# Redesigning a minibinder for an Arcanobacterium acyltransferase

Our target is a putative GNAT-family N-acyltransferase from Arcanobacterium, or possibly one domain of it. The site we look at is a helical face flanked by charged loops, and our binder has 64 residues and three helices.

Target sequence: MTVIKHLSGADDLSSVLALRLEVFVCEQNVPVELEKDQRDTASGTFHVAVLDDEQRVIGTGRIFRDDDGRVHIGRVVVKREFRGGGIGEAVMSELAGLALSEFSSQGMVTIYLFAQRAAIGFYERLGYVIESDDIVLDAGIEHKLMSRVLSVCEFQRQ

Starting binder: RRIEDIMSPEERERFRELLDEAQRKSNGRFSEETFDEVFRRFAEEEGREGEPEELKEQLLSLVQ

Predicted complex (target, then binder):
Amino acid sequence: MTVIKHLSGADDLSSVLALRLEVFVCEQNVPVELEKDQRDTASGTFHVAVLDDEQRVIGTGRIFRDDDGRVHIGRVVVKREFRGGGIGEAVMSELAGLALSEFSSQGMVTIYLFAQRAAIGFYERLGYVIESDDIVLDAGIEHKLMSRVLSVCEFQRQ
Amino acid sequence: RRIEDIMSPEERERFRELLDEAQRKSNGRFSEETFDEVFRRFAEEEGREGEPEELKEQLLSLVQ
């Protein structure tokens, strides 16, 4: 049985950050200095944590408004042993709810993300579309900008 | 500095396993004390007890 928590940048993020260390650094070999940024604890950043029945964080992601005013999801990870079981979808659904509750205008929000090549299909199944064919390299990994327009009416019917 | 330049794939996998075990034993809580214990056990198992603090500090900073 899983539990989902919402955290702000002011909360204790240690368990969320430990999962990110496990996946991004230990598994994906992301450079240590590139994983750390100041966005995690910034005012207006929200985190989702999916907990298993042993209280481990097994899925996480964050959402914030970037410096250009775009609503952006990032740092989406699922613990290796729990992939393929709907955890990633649950993280994204909770983040979409936060986008509407915290960042929408007139019941609408456009959500942006940079998708690693291997994850593009996952985000496409969730209604995200590629914004540009431009490839952005981050830590040597190819990313593409994707987006989804979401409304309160459409989200509640899901 | 890339983690693969300072930890082998086997060391990274073992460190991941130790993190997971520590989180289970602490009922999901994760503290600097938990990290210190994980890293100390990792260093002992991998024969790196004499390593400079640089690796530990870099990894710790990611969870604070």

Every structure and binding outcome here comes from computer prediction, with nothing measured at the bench. We compare each design with the incumbent, the best so far. Changes are always in the binder, and I mark the other chain's residues as the target's.

## R1->F, N27->M, L62->P

These changes leave predicted affinity about level, so the incumbent stays. F1 gains packing and a backbone hydrogen bond with target V32, while loop residue 27 remains peripheral. In helix 3, proline trades leucine's contacts with target V32, E35 and K36 for D37 and Q38. The binder shifts, and gains may offset losses.

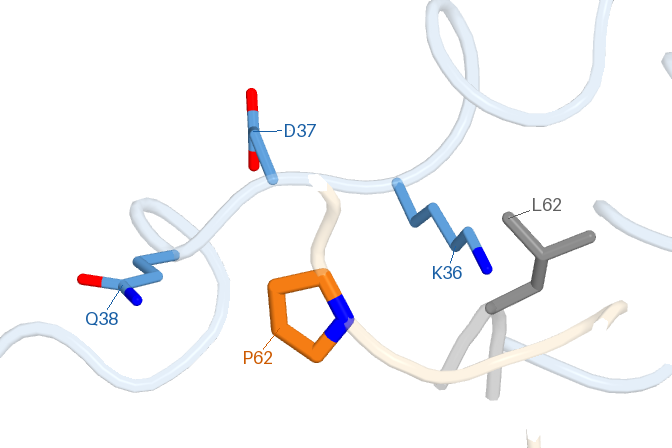
L62->P near target K36, D37 and Q38, with the old binder overlaid on the new pose: old side chain gray, new orange, target blue. Here and below, any dashes link polar atoms that lie close in one sampled model; the text goes by what most predictions agree on, which may be fewer bonds.

## R12->A, F30->Q, V63->A

This design comes out far behind in the prediction, with no reliable placement. Previously, R12 bonded to target C26, loop residue F30 lay against target S14 and A18, and V63 touched target L17, A18 and L21. Losing nonpolar surface plausibly hurts, but we cannot divide the blame.

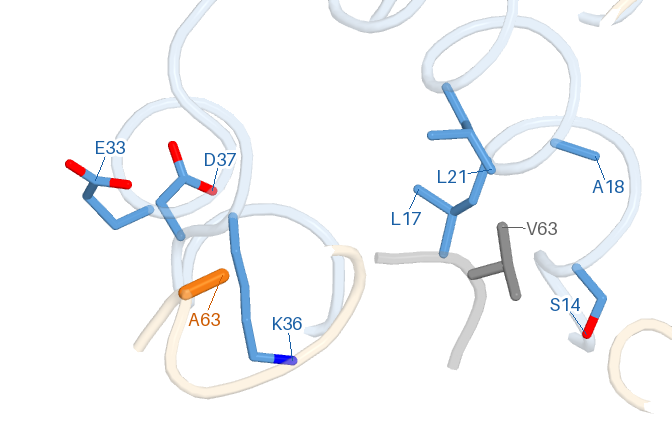
V63->A, overlaid on the earlier pose, near target L17, A18 and L21.

## R2->P, G28->L, F30->L

Predicted affinity is lower, and the binding geometry is uncertain. R2 had rested on target P31, and G28's backbone had bonded to target S15. The loop may need glycine's flexibility or F30's broad ring.

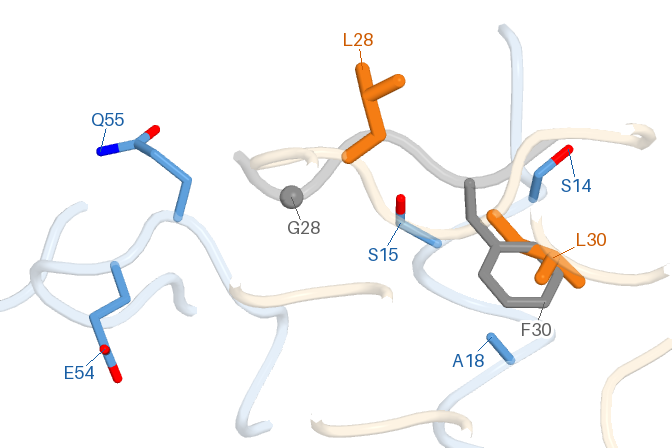
G28->L and F30->L, overlaid on the earlier pose, near target S14, S15 and A18.

## I3->L, E4->S, L59->A

This trio comes out ahead in the prediction and becomes the incumbent. Near the N-terminus, L3 keeps target V25, but both residues 3 and 4 loosen their hold on target N29. A59 settles against target L21, which leucine only grazed. Perhaps the smaller side chain lets helix 3 sit closer, as V63 now reaches target R20 and F24.

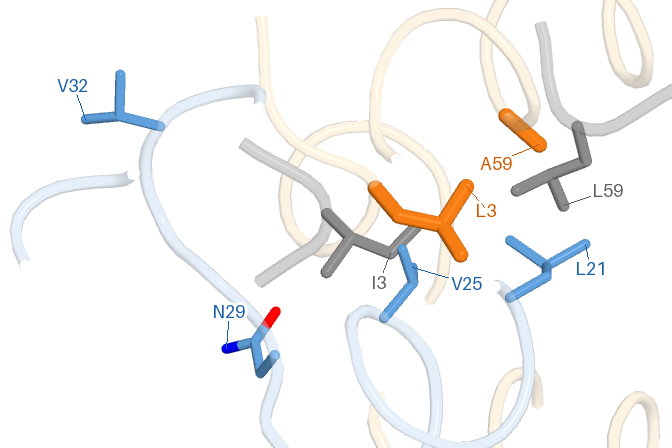
I3->L and L59->A beside target L21, V25 and N29.

## F30->M, V63->I, Q64->A

Predicted affinity falls far below the incumbent's, and no dependable pose emerges. We have replaced F30's ring again and enlarged V63. Alanine also cannot make the side-chain hydrogen bond that joined terminal Q64 to target D40.

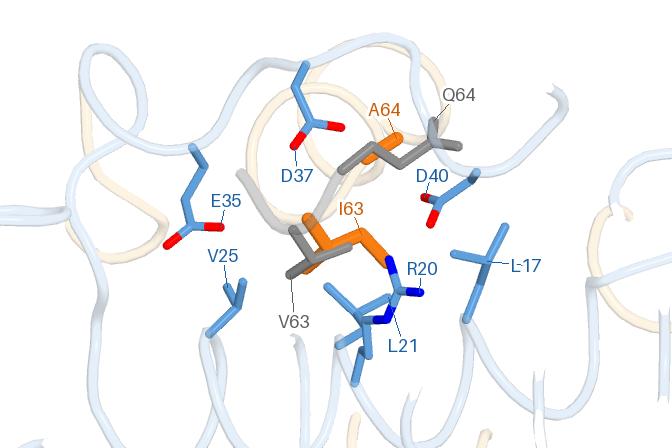
V63->I and Q64->A near target L17, R20, L21 and D40.

## A59->R, L60->Q, V63->L

The prediction puts this design far behind and cannot place it convincingly. These helix 3 positions had covered target L17, L21 and F24. Arginine and glutamine are costly to bury, so they probably suit that greasy patch poorly.

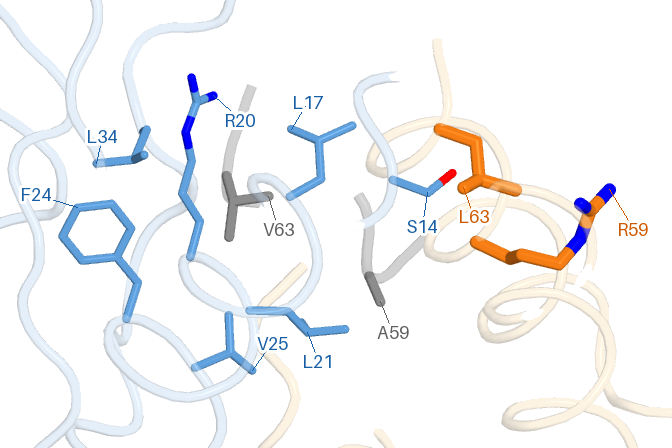
V63->L and A59->R, overlaid on the earlier pose, near target L17, L21 and F24.

## E32->D, Q64->L

Here predicted affinity is lower. In helix 2, D32 preserves the backbone hydrogen bonds to target D12 and S14. L64 still touches target L17 but loses the bond to target D40, making it the likelier cause.

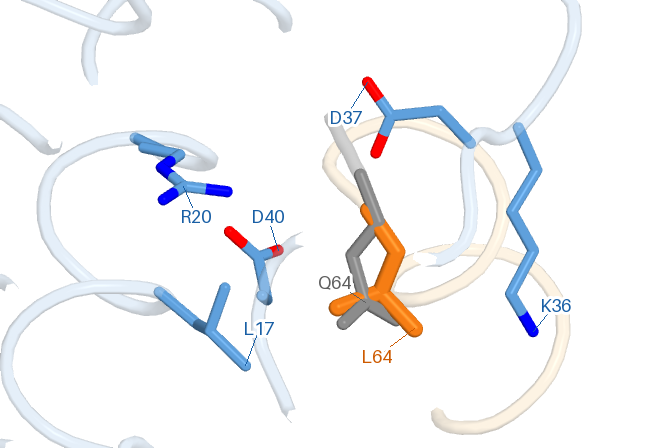
Q64->L beside target L17 and D40.

## L3->I, F35->M, Q58->T

With these changes predicted affinity is higher, and we have a new incumbent. Restoring I3 recovers contact with target N29, while position 58 stays off the interface. In helix 2, M35 covers the same target residues as phenylalanine: S14, L17, A18 and L21. Its flexible chain may fit them better, though its contribution is not isolated.

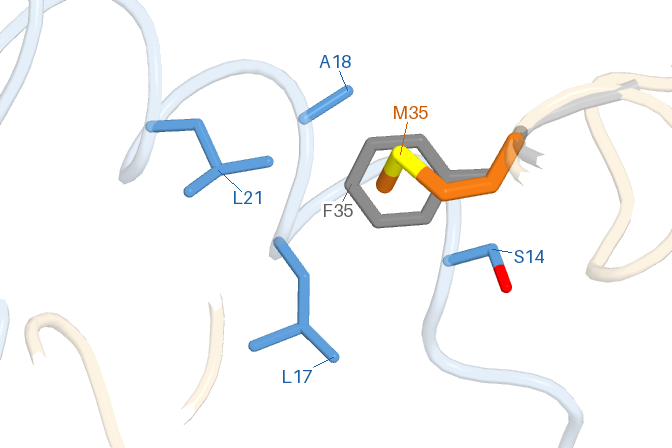
F35->M against target S14, L17, A18 and L21.

## R24->M, A59->K

This pair comes out behind in the prediction. In helix 1, M24 keeps target R56 but gives up target E54, while K59 merely brushes the target's charged loop around K36. The binder shifts, losing I3's packing and D20's salt bridge to target R56, which may explain the decline.

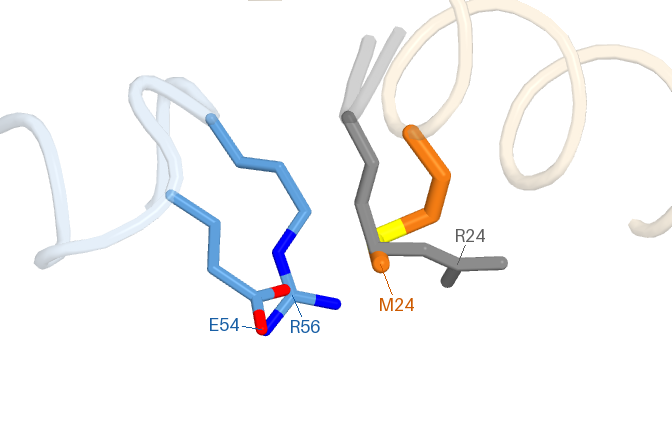
R24->M beside target E54 and R56.

## R16->I, E32->Q, L60->R

Predicted affinity is much lower. In helix 1, I16 loses arginine's salt bridge to target E81, and Q32 loses the backbone bond to target D12. R60 abandons target L17 and L21, consistent with a charge being unwelcome on that patch.

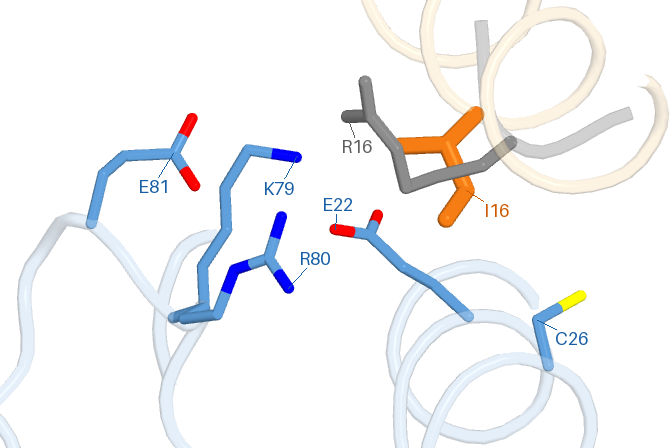
R16->I near target E22, C26 and E81.

## S31->R, M35->D, Q64->D

This combination lands far behind in the prediction, without a trustworthy pose. Loop residue S31 was marginal. Aspartate at 35, however, would put a charge against target L17 and L21, and at 64 it might repel target D40.

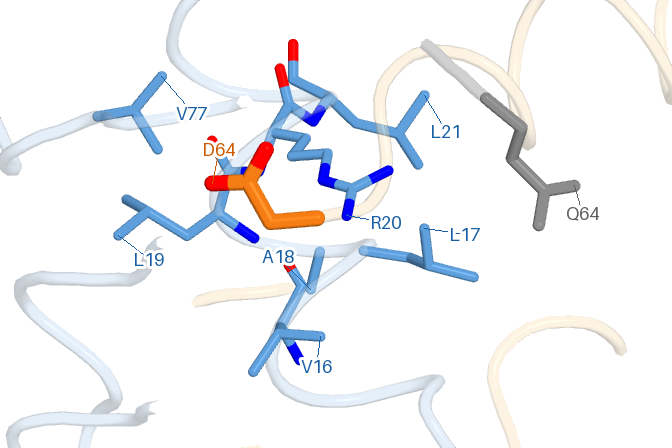
Q64->D, overlaid on the earlier pose, near target L17, R20 and L21.

## R16->A, R24->Y, V63->I

Predicted affinity is essentially unchanged, and we keep the incumbent. A16 sheds the salt bridge to target E81, but also unfavorable proximity to target K79 and R80. Y24 touches target E54, and I63 adds target L17. Both arginines therefore look replaceable, and isoleucine at 63 seems unlikely to explain the earlier drop alone.

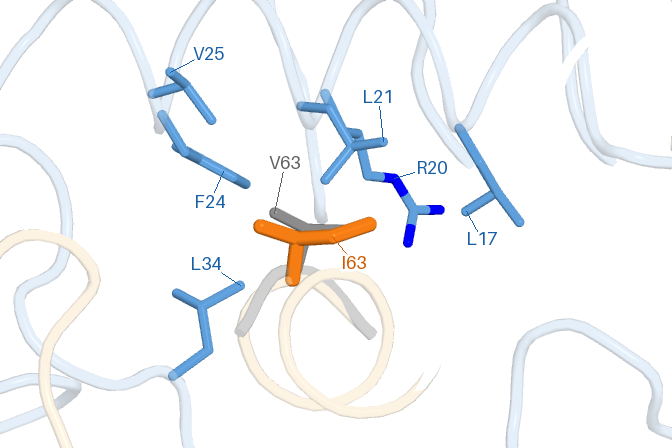
V63->I against target L17, R20, L21 and F24.

## R24->D, N27->H, V63->W

Now the prediction places us far behind, with no clear binding arrangement. N27 had little contact to lose. D24 could repel target E54, and tryptophan may be too large for valine's space among target R20, L21 and F24.

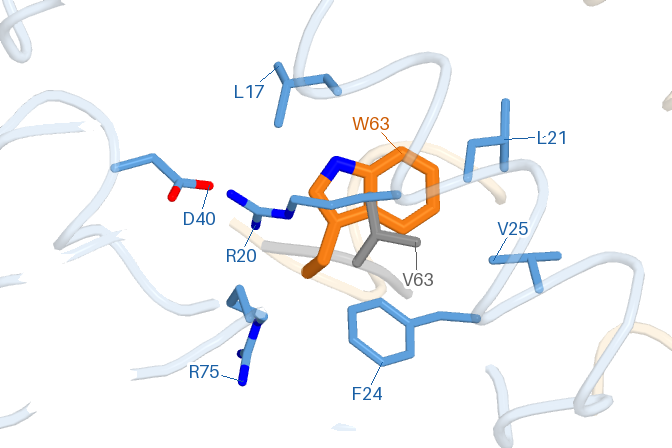
V63->W near target R20, L21 and F24.

## Q23->M, S31->K

These two draw level in the prediction, leaving the incumbent in place. In helix 1, M23 exchanges contact with target R56 and a hydrogen bond to target V57 for packing against target A18, apparently an even trade. K31 stays at the margin.

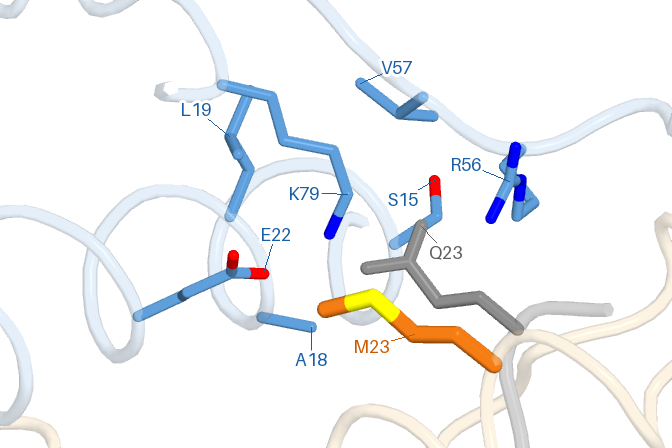
Q23->M near target A18, R56 and V57.

## F30->Q, F39->M

Predicted affinity drops sharply, and the pose is unresolved. Two rings disappear: F30 from target S14, S15 and A18, and helix 2's F39 from target L21. Either could support the binder's fold as well as the interface.

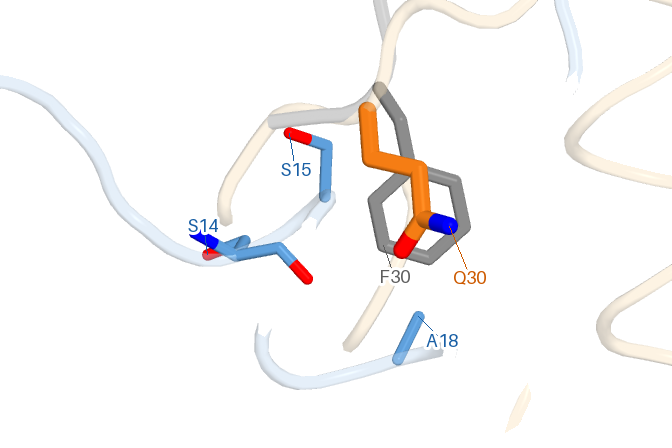
F30->Q, overlaid on the earlier pose, near target S14, S15 and A18.

## F15->L, E32->D

The prediction puts this design ahead, making it the incumbent. In helix 1, L15 keeps target C26 and releases target L21, which the binder's L19 now picks up. D32 retains its backbone bonds. Since E32->D also appeared in a losing design, repacking around L15 is the more appealing explanation.

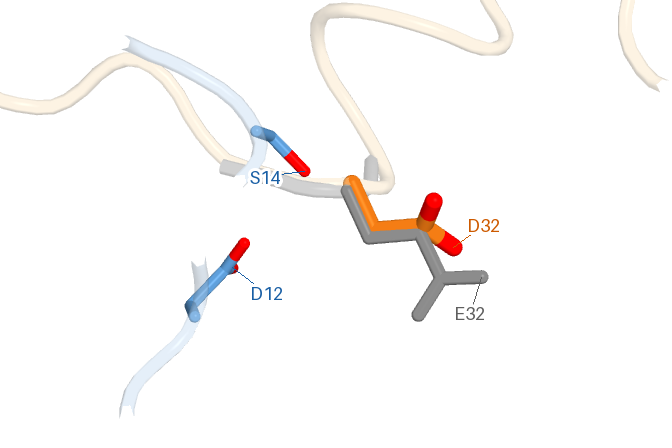
E32->D beside target D12 and S14.

## N27->R, D32->E, S61->A

Predicted affinity holds steady, and the incumbent remains. Positions 27 and 61 only skim the target. E32 makes the same backbone bonds to target D12 and S14, suggesting that either acid serves.

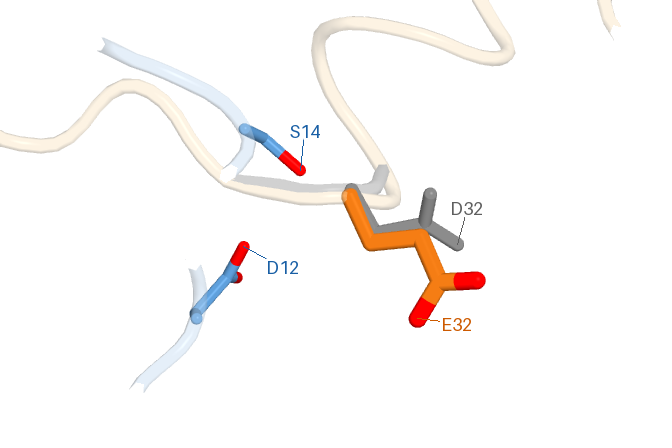
D32->E beside target D12 and S14.

## L60->N, L62->M, Q64->M

This design finishes far behind in the prediction. M62 preserves contact with target V25 and V32, but polar N60 largely lets go of target L17 and L21. M64 loses target L17 and K36, keeping only its backbone bond to target R75. Thinner packing is the probable cost.

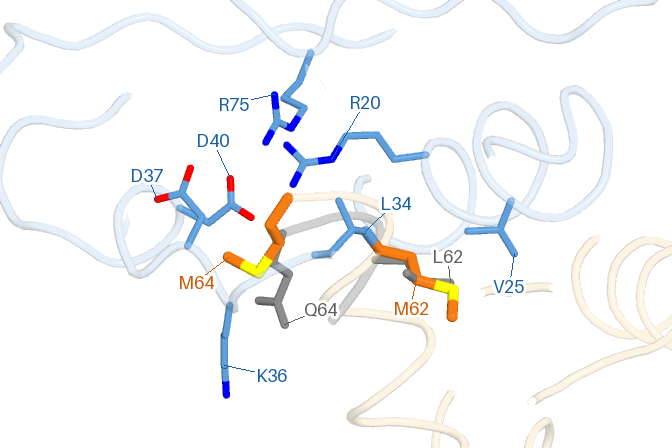
Q64->M and L62->M near target V25, K36 and R75.

## What this target wants

The best design is the incumbent made with F15->L and E32->D, which also carries E4->S, F35->M, Q58->T and L59->A. Its predicted affinity is far higher than the starting binder's, and its modelled interface is confident.

Final binder: RRISDIMSPEERERLRELLDEAQRKSNGRFSDETMDEVFRRFAEEEGREGEPEELKETALSLVQ

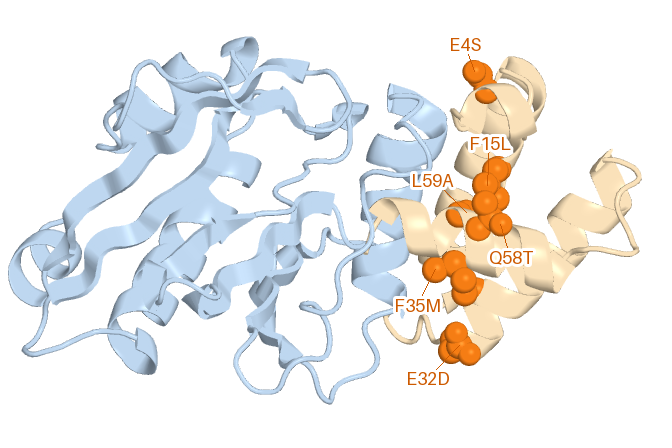
The final complex, target pale blue and binder pale orange, with side chains that differ from the start as orange spheres.

The predictions favor nonpolar coverage of target L17, A18, L21 and F24, supplied by binder L19, M35, F39, L60 and V63. Beside them, binder I3 and L62 cover target V25, and L15 meets target C26. They also favor keeping aromatic F30, leucine at 60 and glutamine at 64: every design replacing one falls behind, although always with other changes present. Position 63 appears to want valine or isoleucine.

Around this core, binder D20 pairs with target R56 and K79, and either acid at 32 supports backbone bonds to target D12 and S14. Binder positions 27, 31 and 61 look permissive. The predictions argue against polar or charged side chains at 35 and 60, a long charged residue at 59, and a bulky ring at 63.